# Nanobody edits at the β-sheet face of CyaY

The surface covered by this nanobody was mostly β-sheet, edged by loops and a short helical turn, with exposed hydrophobic side chains lying among polar and acidic ones. It belonged to the iron donor protein CyaY from Rhodospirillales.

Target sequence: MDVNEFENLAQKTLEDLFEALDEAIGDVADVDFDNGILTVELDDGRQYIINKHTPNQEIWLSSPLSGAAHYAYGEAQVWTSTRGNEALKAVLAAEFKQITSRNIDLN

Starting nanobody: QVQLVESGGGLVQAGGSLRLSCAASGFTFGALQMGWYRQAPGKQRELVAAIDLYGSTMYADFVKGRFTISRGNAKNTVYLQMNSLSVEDTAVYYCATLGRPASSGHLGEYWGQGTQVTVSS

The two are predicted to dock like this:
């Protein structure tokens, strides 16, 4: 993927995630998107960080539940874990469901 | 208040090594990410390496296994071990941290003043 395509795709992905998460859990977590970085701060102080890393053309997740994971844009037009088959949005939806007991739709 | 203290730059012969250090403080949770960027004269600032609060790392392609980023035993200290240096590595190296200051709680990106690395042939 060329650098401009990656930048646009990653930015849109993070913007869409921000809007969906802020709507779904913004009343019980501090959801913020600033300087191209998406964060979710839980009421106990734990934080999610989701941001892009252009040199590797990846989205990087730092999760207090599952740790760090890196995602590349795959053939199915889905951000997929570089170490497995997990989709970024599926991981986030499952973890925030675990934390908030809400069904979270990030698609 | 947020403070960044950098050290380790200097003059080195090609093929040599340097170790850069940066300590950051003043964040509510601690630094969420820490990293090193560099800027050569007339060029844009570029990522060298980054590490998150859980220890996961990222490197620019030009590093090619020569540099290693790590966090010290304290959560807010980052190191860059630079081996097999060449003249193309000559630049000002900046420590960058991402976090929420204890004083404000707003996510911010903070930069050190930079340390010069000069590689002579």

All structures and outcomes here were predictions, with no affinity measurement behind them. Residues were numbered sequentially along each chain, not by an antibody scheme. Each step was made on the current lead and compared with it. The first lead was the starting nanobody, which could not be placed reliably on CyaY.

## Step 1: Ala31Pro

Ala31Pro, in CDR1, ranked worse than the starting design and was dropped. Proline restricts the backbone and removes an amide hydrogen, but neither version docked convincingly, so contacts could not explain the result.

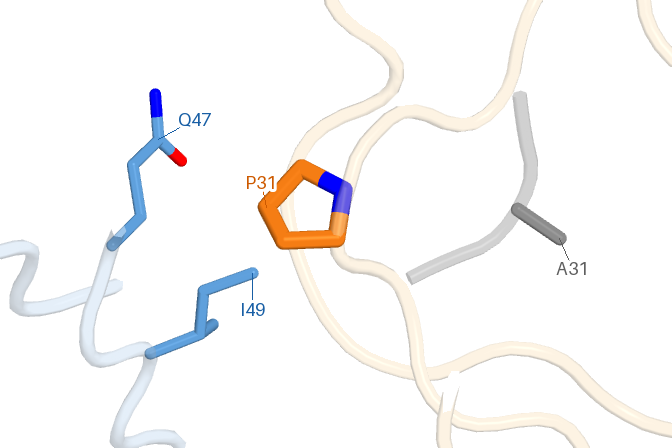
Ala31Pro near target Gln47 and Ile49, with the binders superposed, the old side chain gray, the new one orange and target residues blue. In every panel, a dashed line is a polar contact in that particular model; the description keeps to bonds found in a majority of the models.

## Step 2: Asp52Met

With Asp52Met in CDR2, predicted binding was reduced. A short acidic side chain became a longer hydrophobic one, and the binding mode remained uncertain. The current lead kept its aspartate.

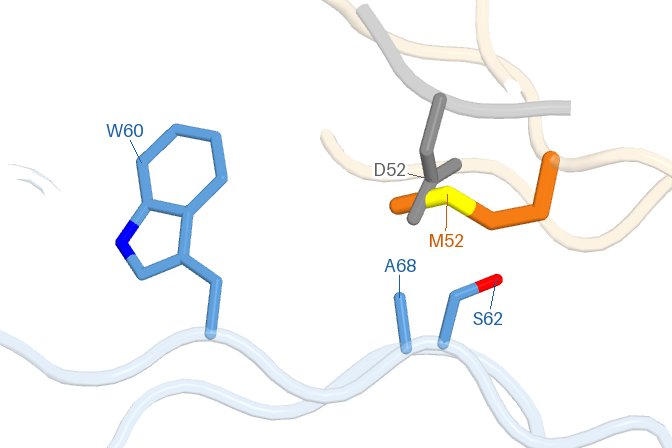
Asp52Met beside target Trp60, Ser62 and Ala68.

## Step 3: Leu32Phe + Gln33Trp + Tyr54Gly + Pro101Gly

Leu32Phe + Gln33Trp + Tyr54Gly + Pro101Gly scored below the starting design. The set added aromatic bulk to CDR1 and flexible glycines to CDR2 and CDR3. There was no dependable interface to interpret, and none of the edits was kept.

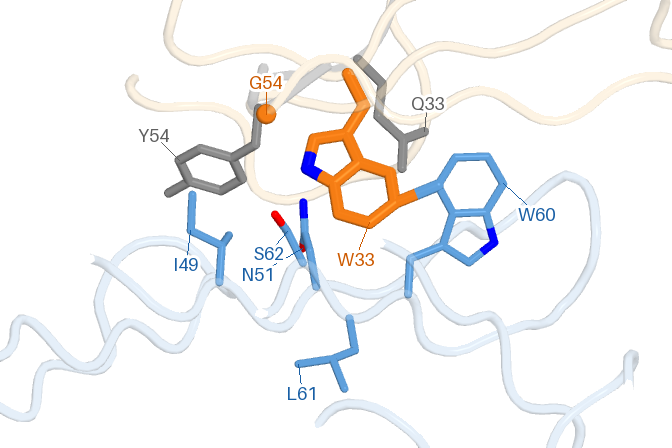
Gln33Trp and Tyr54Gly on superposed binders, with target Ile49, Asn51, Trp60 and Ser62.

## Step 4: Phe29Gly

Phe29Gly, in CDR1, ranked better and became the current lead. The nanobody now took up a defined position on CyaY, although its Gly29 made no consistent contact there. The benefit was presumably indirect: exchanging a bulky ring for glycine may have let the loop settle differently.

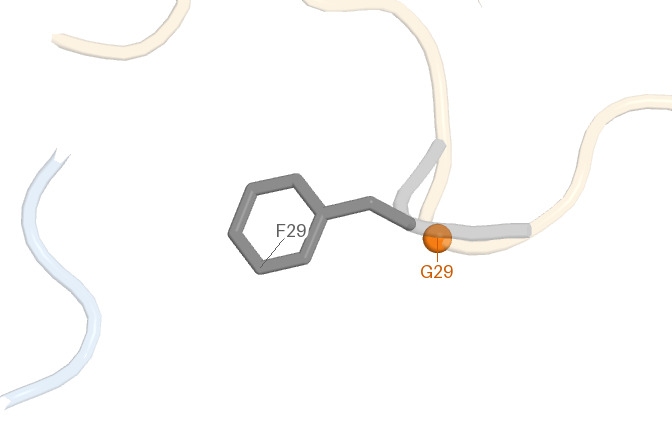
Phe29Gly on superposed binders, with no target residue near enough to draw.

## Step 5: Ser103Thr

Ser103Thr left predicted binding essentially unchanged and was not adopted. Neither side chain at this CDR3 position stayed in contact with the target, so threonine's extra methyl group probably had little to act on.

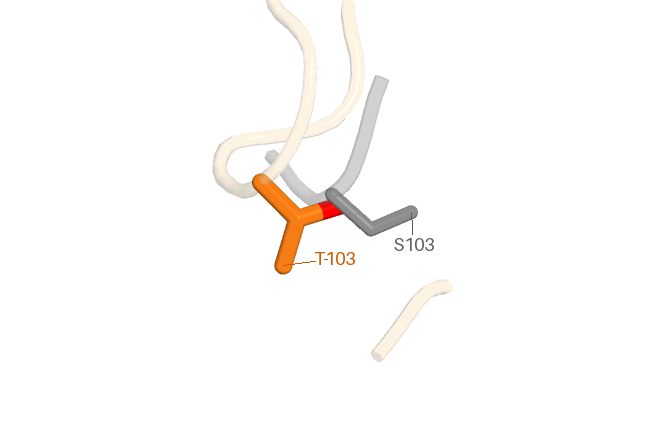
Ser103Thr, with no target residue within drawing range.

## Step 6: Gly30Ser + Leu53Asn + Tyr54Gly + Leu98Ile

Gly30Ser + Leu53Asn + Tyr54Gly + Leu98Ile ranked worse and was set aside. In CDR2, Tyr54 had hydrogen-bonded to the backbone of target Gln47 and rested against Gln47, Ser63 and Pro64; glycine lost all of this. Binder Asn53 only grazed target Gln47, while position 30 stayed off the interface. In CDR3, Leu98's packing against target Ile37 gave way to faint contact with Ile37 and Asn51. Losing the tyrosine was a plausible cause, but this step did not isolate it.

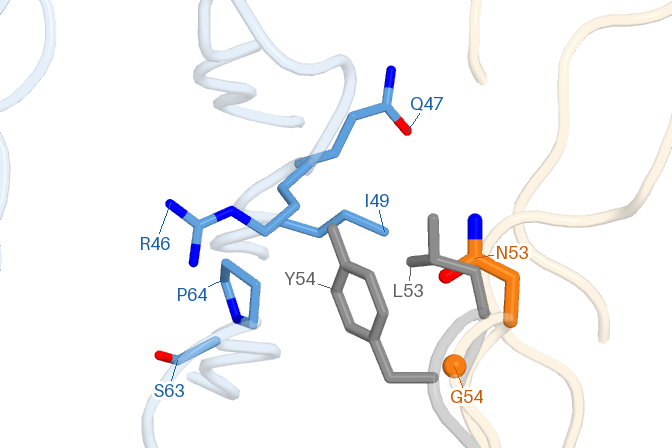
Tyr54Gly and Leu53Asn near target Gln47, Ile49, Ser63 and Pro64.

## Step 7: Met58Arg

Met58Arg, in CDR2, scored far above the current lead and was carried forward with Phe29Gly. Methionine had lain against target Trp60, Ala68 and His70. Arginine gave up Ala68 but kept the other packing, adding a salt bridge to target Glu58 and a hydrogen bond to His70. It probably suited this patch because its long stem could cover the rings while its charged tip reached the acid.

Elsewhere, binder Gln33 exchanged a hydrogen bond to target Ser62 for packing against Trp60, and framework Tyr37 gained contact with target Pro55.

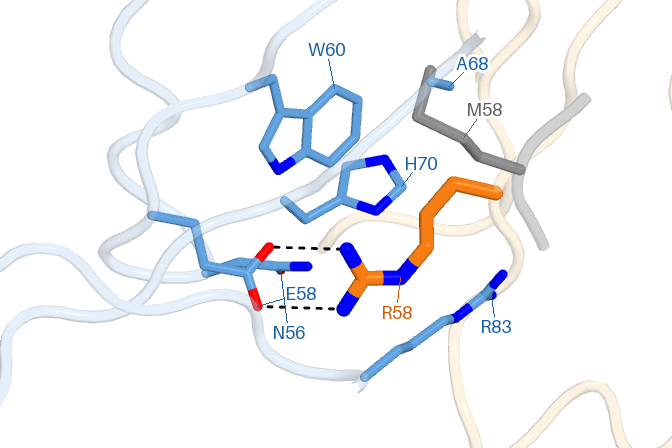
Met58Arg among target Glu58, Trp60, Ala68 and His70.

## Step 8: Tyr54Val + Arg58Met + Leu98Val + Gly108Arg

Predicted binding was greatly reduced by Tyr54Val + Arg58Met + Leu98Val + Gly108Arg, and the current lead stood. The nanobody shifted, leaving its Met58 against target Ser62, Ser63 and Gly67, with no salt bridge. Binder Val54 met target Gly45 and Arg46 and lacked tyrosine's hydrogen bond. In CDR3, Val98 lay against target Ile37 and Ile49, while Arg108 only brushed the surface, as glycine had. The lost CDR2 polar contacts likely mattered, though the effects could not be separated.

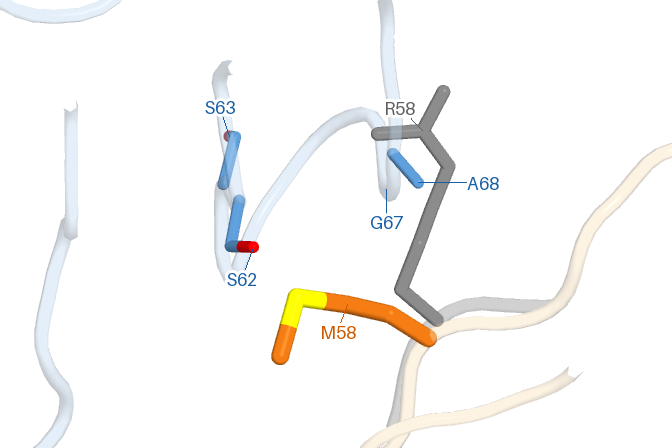
Arg58Met on superposed binders, with target Ser62, Ser63, Gly67 and Ala68.

## Step 9: Leu32Ile + Asp52Tyr + Tyr54Leu + Leu107Met

Leu32Ile + Asp52Tyr + Tyr54Leu + Leu107Met ranked far worse and was discarded. Every edited residue had been at the interface. Besides the Tyr54 contacts, binder Leu32 had covered target Ile49, binder Asp52 had hydrogen-bonded to target Ser62, and binder Leu107 had engaged target Ile37 and Asn35. The variant had no reliable placement, so any replacement contacts were unknown.

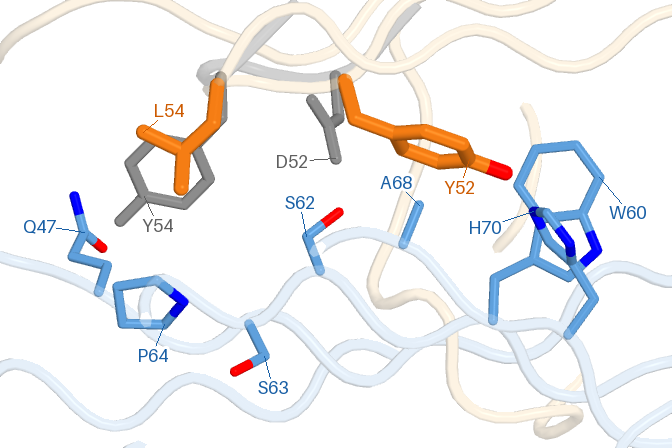
Tyr54Leu and Asp52Tyr on superposed binders, with target Gln47, Trp60, Ser62, Ser63 and Pro64.

## Step 10: Tyr54Leu

Tyr54Leu alone scored far below the current lead and was not kept. This single edit was enough to leave the binding mode unresolved. Leucine is hydrophobic but has neither a flat ring to lay against target Ser63 and Pro64 nor a hydroxyl for the Gln47 backbone, suggesting that hydrophobicity alone was insufficient here.

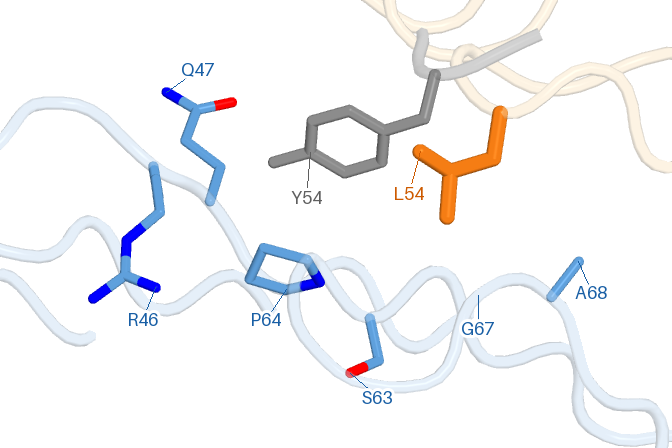
Tyr54Leu beside target Arg46, Gln47, Ser63 and Pro64.

## Step 11: Leu98Tyr + Arg100Asn + Leu107Tyr + Gly108Thr

The CDR3 set Leu98Tyr + Arg100Asn + Leu107Tyr + Gly108Thr sharply reduced predicted binding and was rejected. No trustworthy complex emerged. Both binder leucines had sat against target Ile37, and binder Arg100 had formed a salt bridge with target Asp32. The tyrosines may have crowded that patch, and asparagine removed the positive charge, but no edit could be singled out.

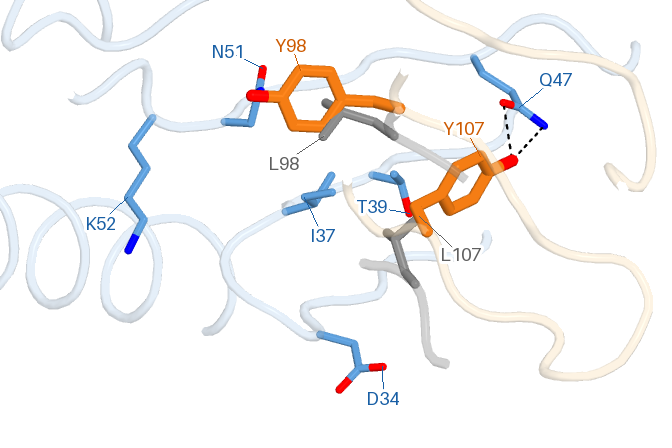
Leu107Tyr and Leu98Tyr near target Asp34, Ile37, Thr39 and Asn51.

## Step 12: Gln33Trp + Tyr54Gly + Leu98Val + Pro101Gly

Gln33Trp + Tyr54Gly + Leu98Val + Pro101Gly ranked far worse, leaving the current lead in place. The variant could not be positioned with confidence. It put a large ring where binder Gln33 had met target Trp60, removed the CDR2 tyrosine, and shortened the side chain facing target Ile37 and Asn51. Any of these could have contributed, as could loosening CDR3 at Pro101, which had made no lasting contact.

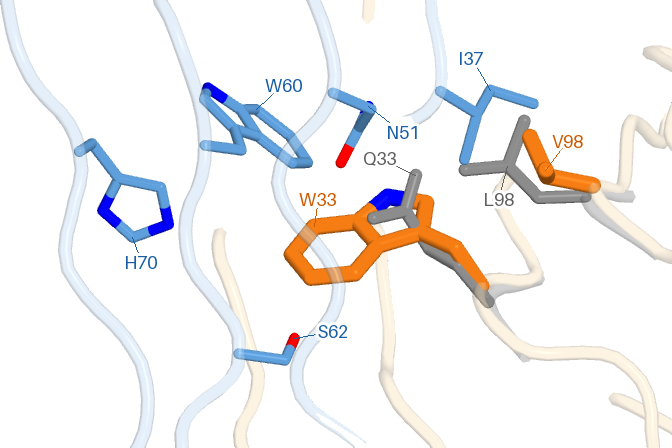
Gln33Trp and Leu98Val on superposed binders, with target Ile37, Asn51 and Trp60.

## Step 13: Leu98Ile + Pro101Ser + Ala102Leu + Ser104Thr

Leu98Ile + Pro101Ser + Ala102Leu + Ser104Thr improved predicted binding, and all four CDR3 edits entered the current lead. Binder Ile98 packed against target Ile37 and Asn51 as leucine had, and the other three positions stayed clear of regular contact.

The contacts changed elsewhere: binder Gln33 gained a hydrogen bond to target Asn51, binder Leu107 reached target Asp32, and binder Leu53 left target Ile49. A reshaped CDR3 may have seated the nanobody better, but the credit belonged to the set as a whole.

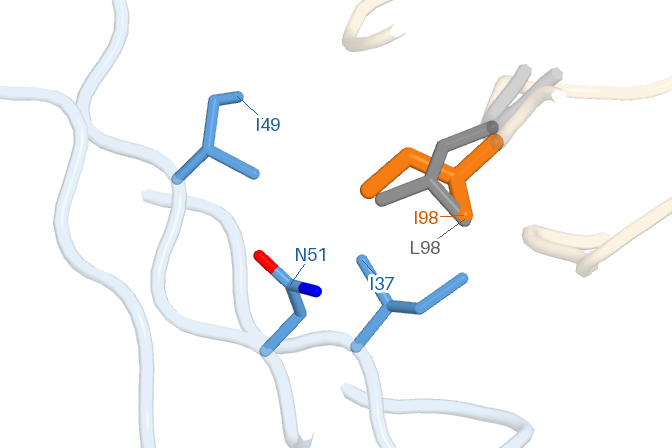
Leu98Ile with target Ile37, Ile49 and Asn51.

## Step 14: Ala50Gly

Ala50Gly, in CDR2, scored far below the current lead, so alanine stayed. Its methyl group had rested against target Trp60, and glycine offered no substitute. Binder Gln33 also left Trp60 for target Ile49 and Ser62, while framework Tyr37 and Leu47 lost their packing against target Pro55 and His53, respectively. That one methyl appeared to support the fit of the surrounding interface.

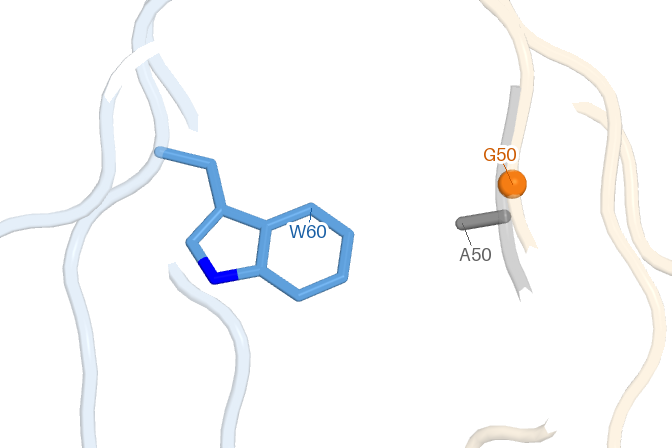
Ala50Gly next to target Trp60.

## Step 15: Tyr54Trp

Tyr54Trp ranked far worse and was dropped. Tryptophan still touched target Pro64 but lost Ser63 and the hydrogen bond to the Gln47 backbone. Binder Gln33 lost its hydrogen bond to target Asn51, and binder Leu47 and Asp52 stopped packing against target Asn56 and Ser62, respectively. The larger ring probably could not fit without disturbing the wider interface.

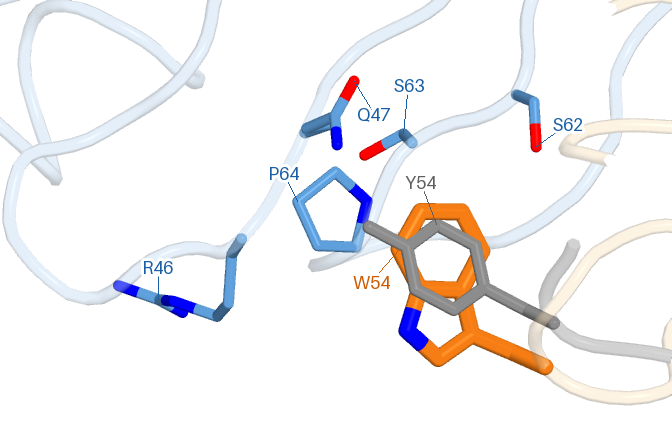
Tyr54Trp among target Gln47, Ser62, Ser63 and Pro64.

## Step 16: Tyr54Phe

With Tyr54Phe, predicted binding was reduced, and tyrosine was retained. Phenylalanine preserved the packing against target Ser63 and Pro64 and added Ser62, while binder Leu53 regained target Ile49. The hydrogen bond to target Gln47 disappeared with the hydroxyl. The penalty was milder than for leucine or tryptophan, suggesting that ring shape and hydroxyl each contributed.

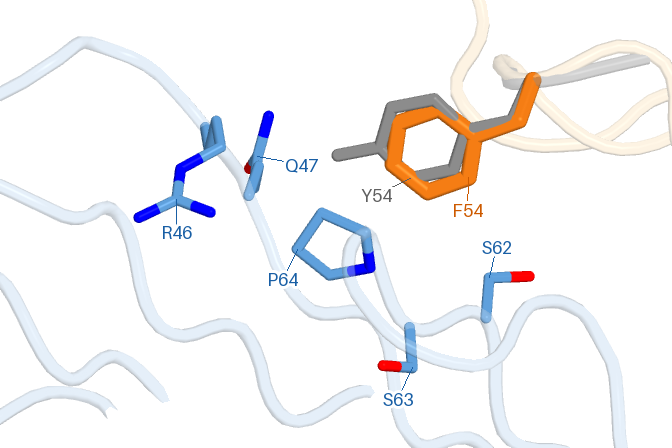
Tyr54Phe beside target Gln47, Ser62, Ser63 and Pro64.

## Step 17: Gln33Asp + Ala50Asp + Tyr54Phe + Glu109Asp

Gln33Asp + Ala50Asp + Tyr54Phe + Glu109Asp scored far below the current lead and was not adopted. Its placement on CyaY was uncertain. Binder Gln33 and Ala50 had both lain against target Trp60, where burying carboxylates would probably be costly. Tyr54Phe was already unfavorable alone, and binder Glu109 had only skimmed target Ile37. The share due to each new aspartate remained unknown.

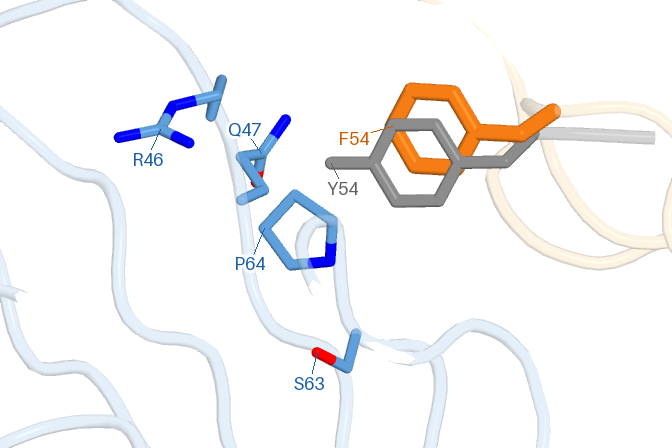
Tyr54Phe on superposed binders, with target Arg46, Gln47, Ser63 and Pro64.

## The resulting design

The best design was the lead from step 13, carrying Phe29Gly + Met58Arg + Leu98Ile + Pro101Ser + Ala102Leu + Ser104Thr. It ranked far better than the start and had a confidently predicted interface.

Final sequence: QVQLVESGGGLVQAGGSLRLSCAASGFTGGALQMGWYRQAPGKQRELVAAIDLYGSTRYADFVKGRFTISRGNAKNTVYLQMNSLSVEDTAVYYCATIGRSLSTGHLGEYWGQGTQVTVSS

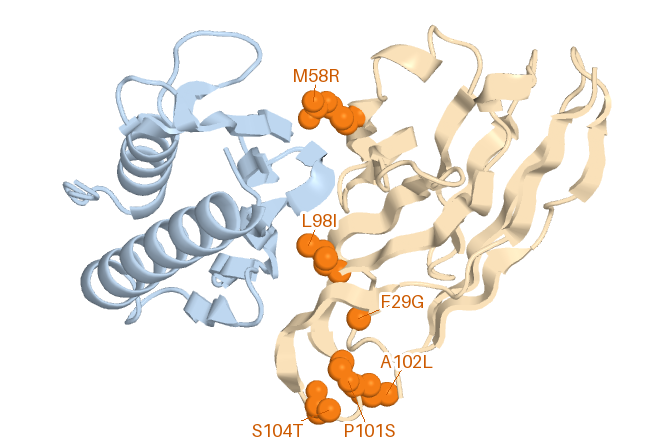
The whole final complex, with CyaY pale blue, the nanobody pale orange and side chains that differ from the start as orange spheres.

## What the predictions favored on CyaY

The predictions favored a close fit around target Trp60, supplied by binder Gln33, Leu47, Ala50 and Arg58. Position 50 did much better with a methyl group than without one, and position 58 with a long, positive side chain that reached target Glu58. At binder position 54, tyrosine outranked every single replacement tried, apparently by combining a suitably sized ring with a hydrogen bond to the target backbone. Nearby, binder Asp52 provided a short polar partner for target Ser62.

Across the sheet, the favored design set aliphatic Leu32 against target Ile49, and its Ile98 and Leu107 against target Ile37. Binder Arg100 and His106 paired with target Asp32 and Asp34, and framework Tyr37 hydrogen-bonded to target His53. These preferences were less certain, since none was tested by a single edit.

The predictions disfavored replacing binder Tyr54 or trimming Ala50, along with combinations that put acids or bulky rings beside target Trp60, placed tyrosines at target Ile37, or removed either salt bridge. They also favored glycine over phenylalanine at binder position 29, showing that a loop residue could matter without steadily touching CyaY.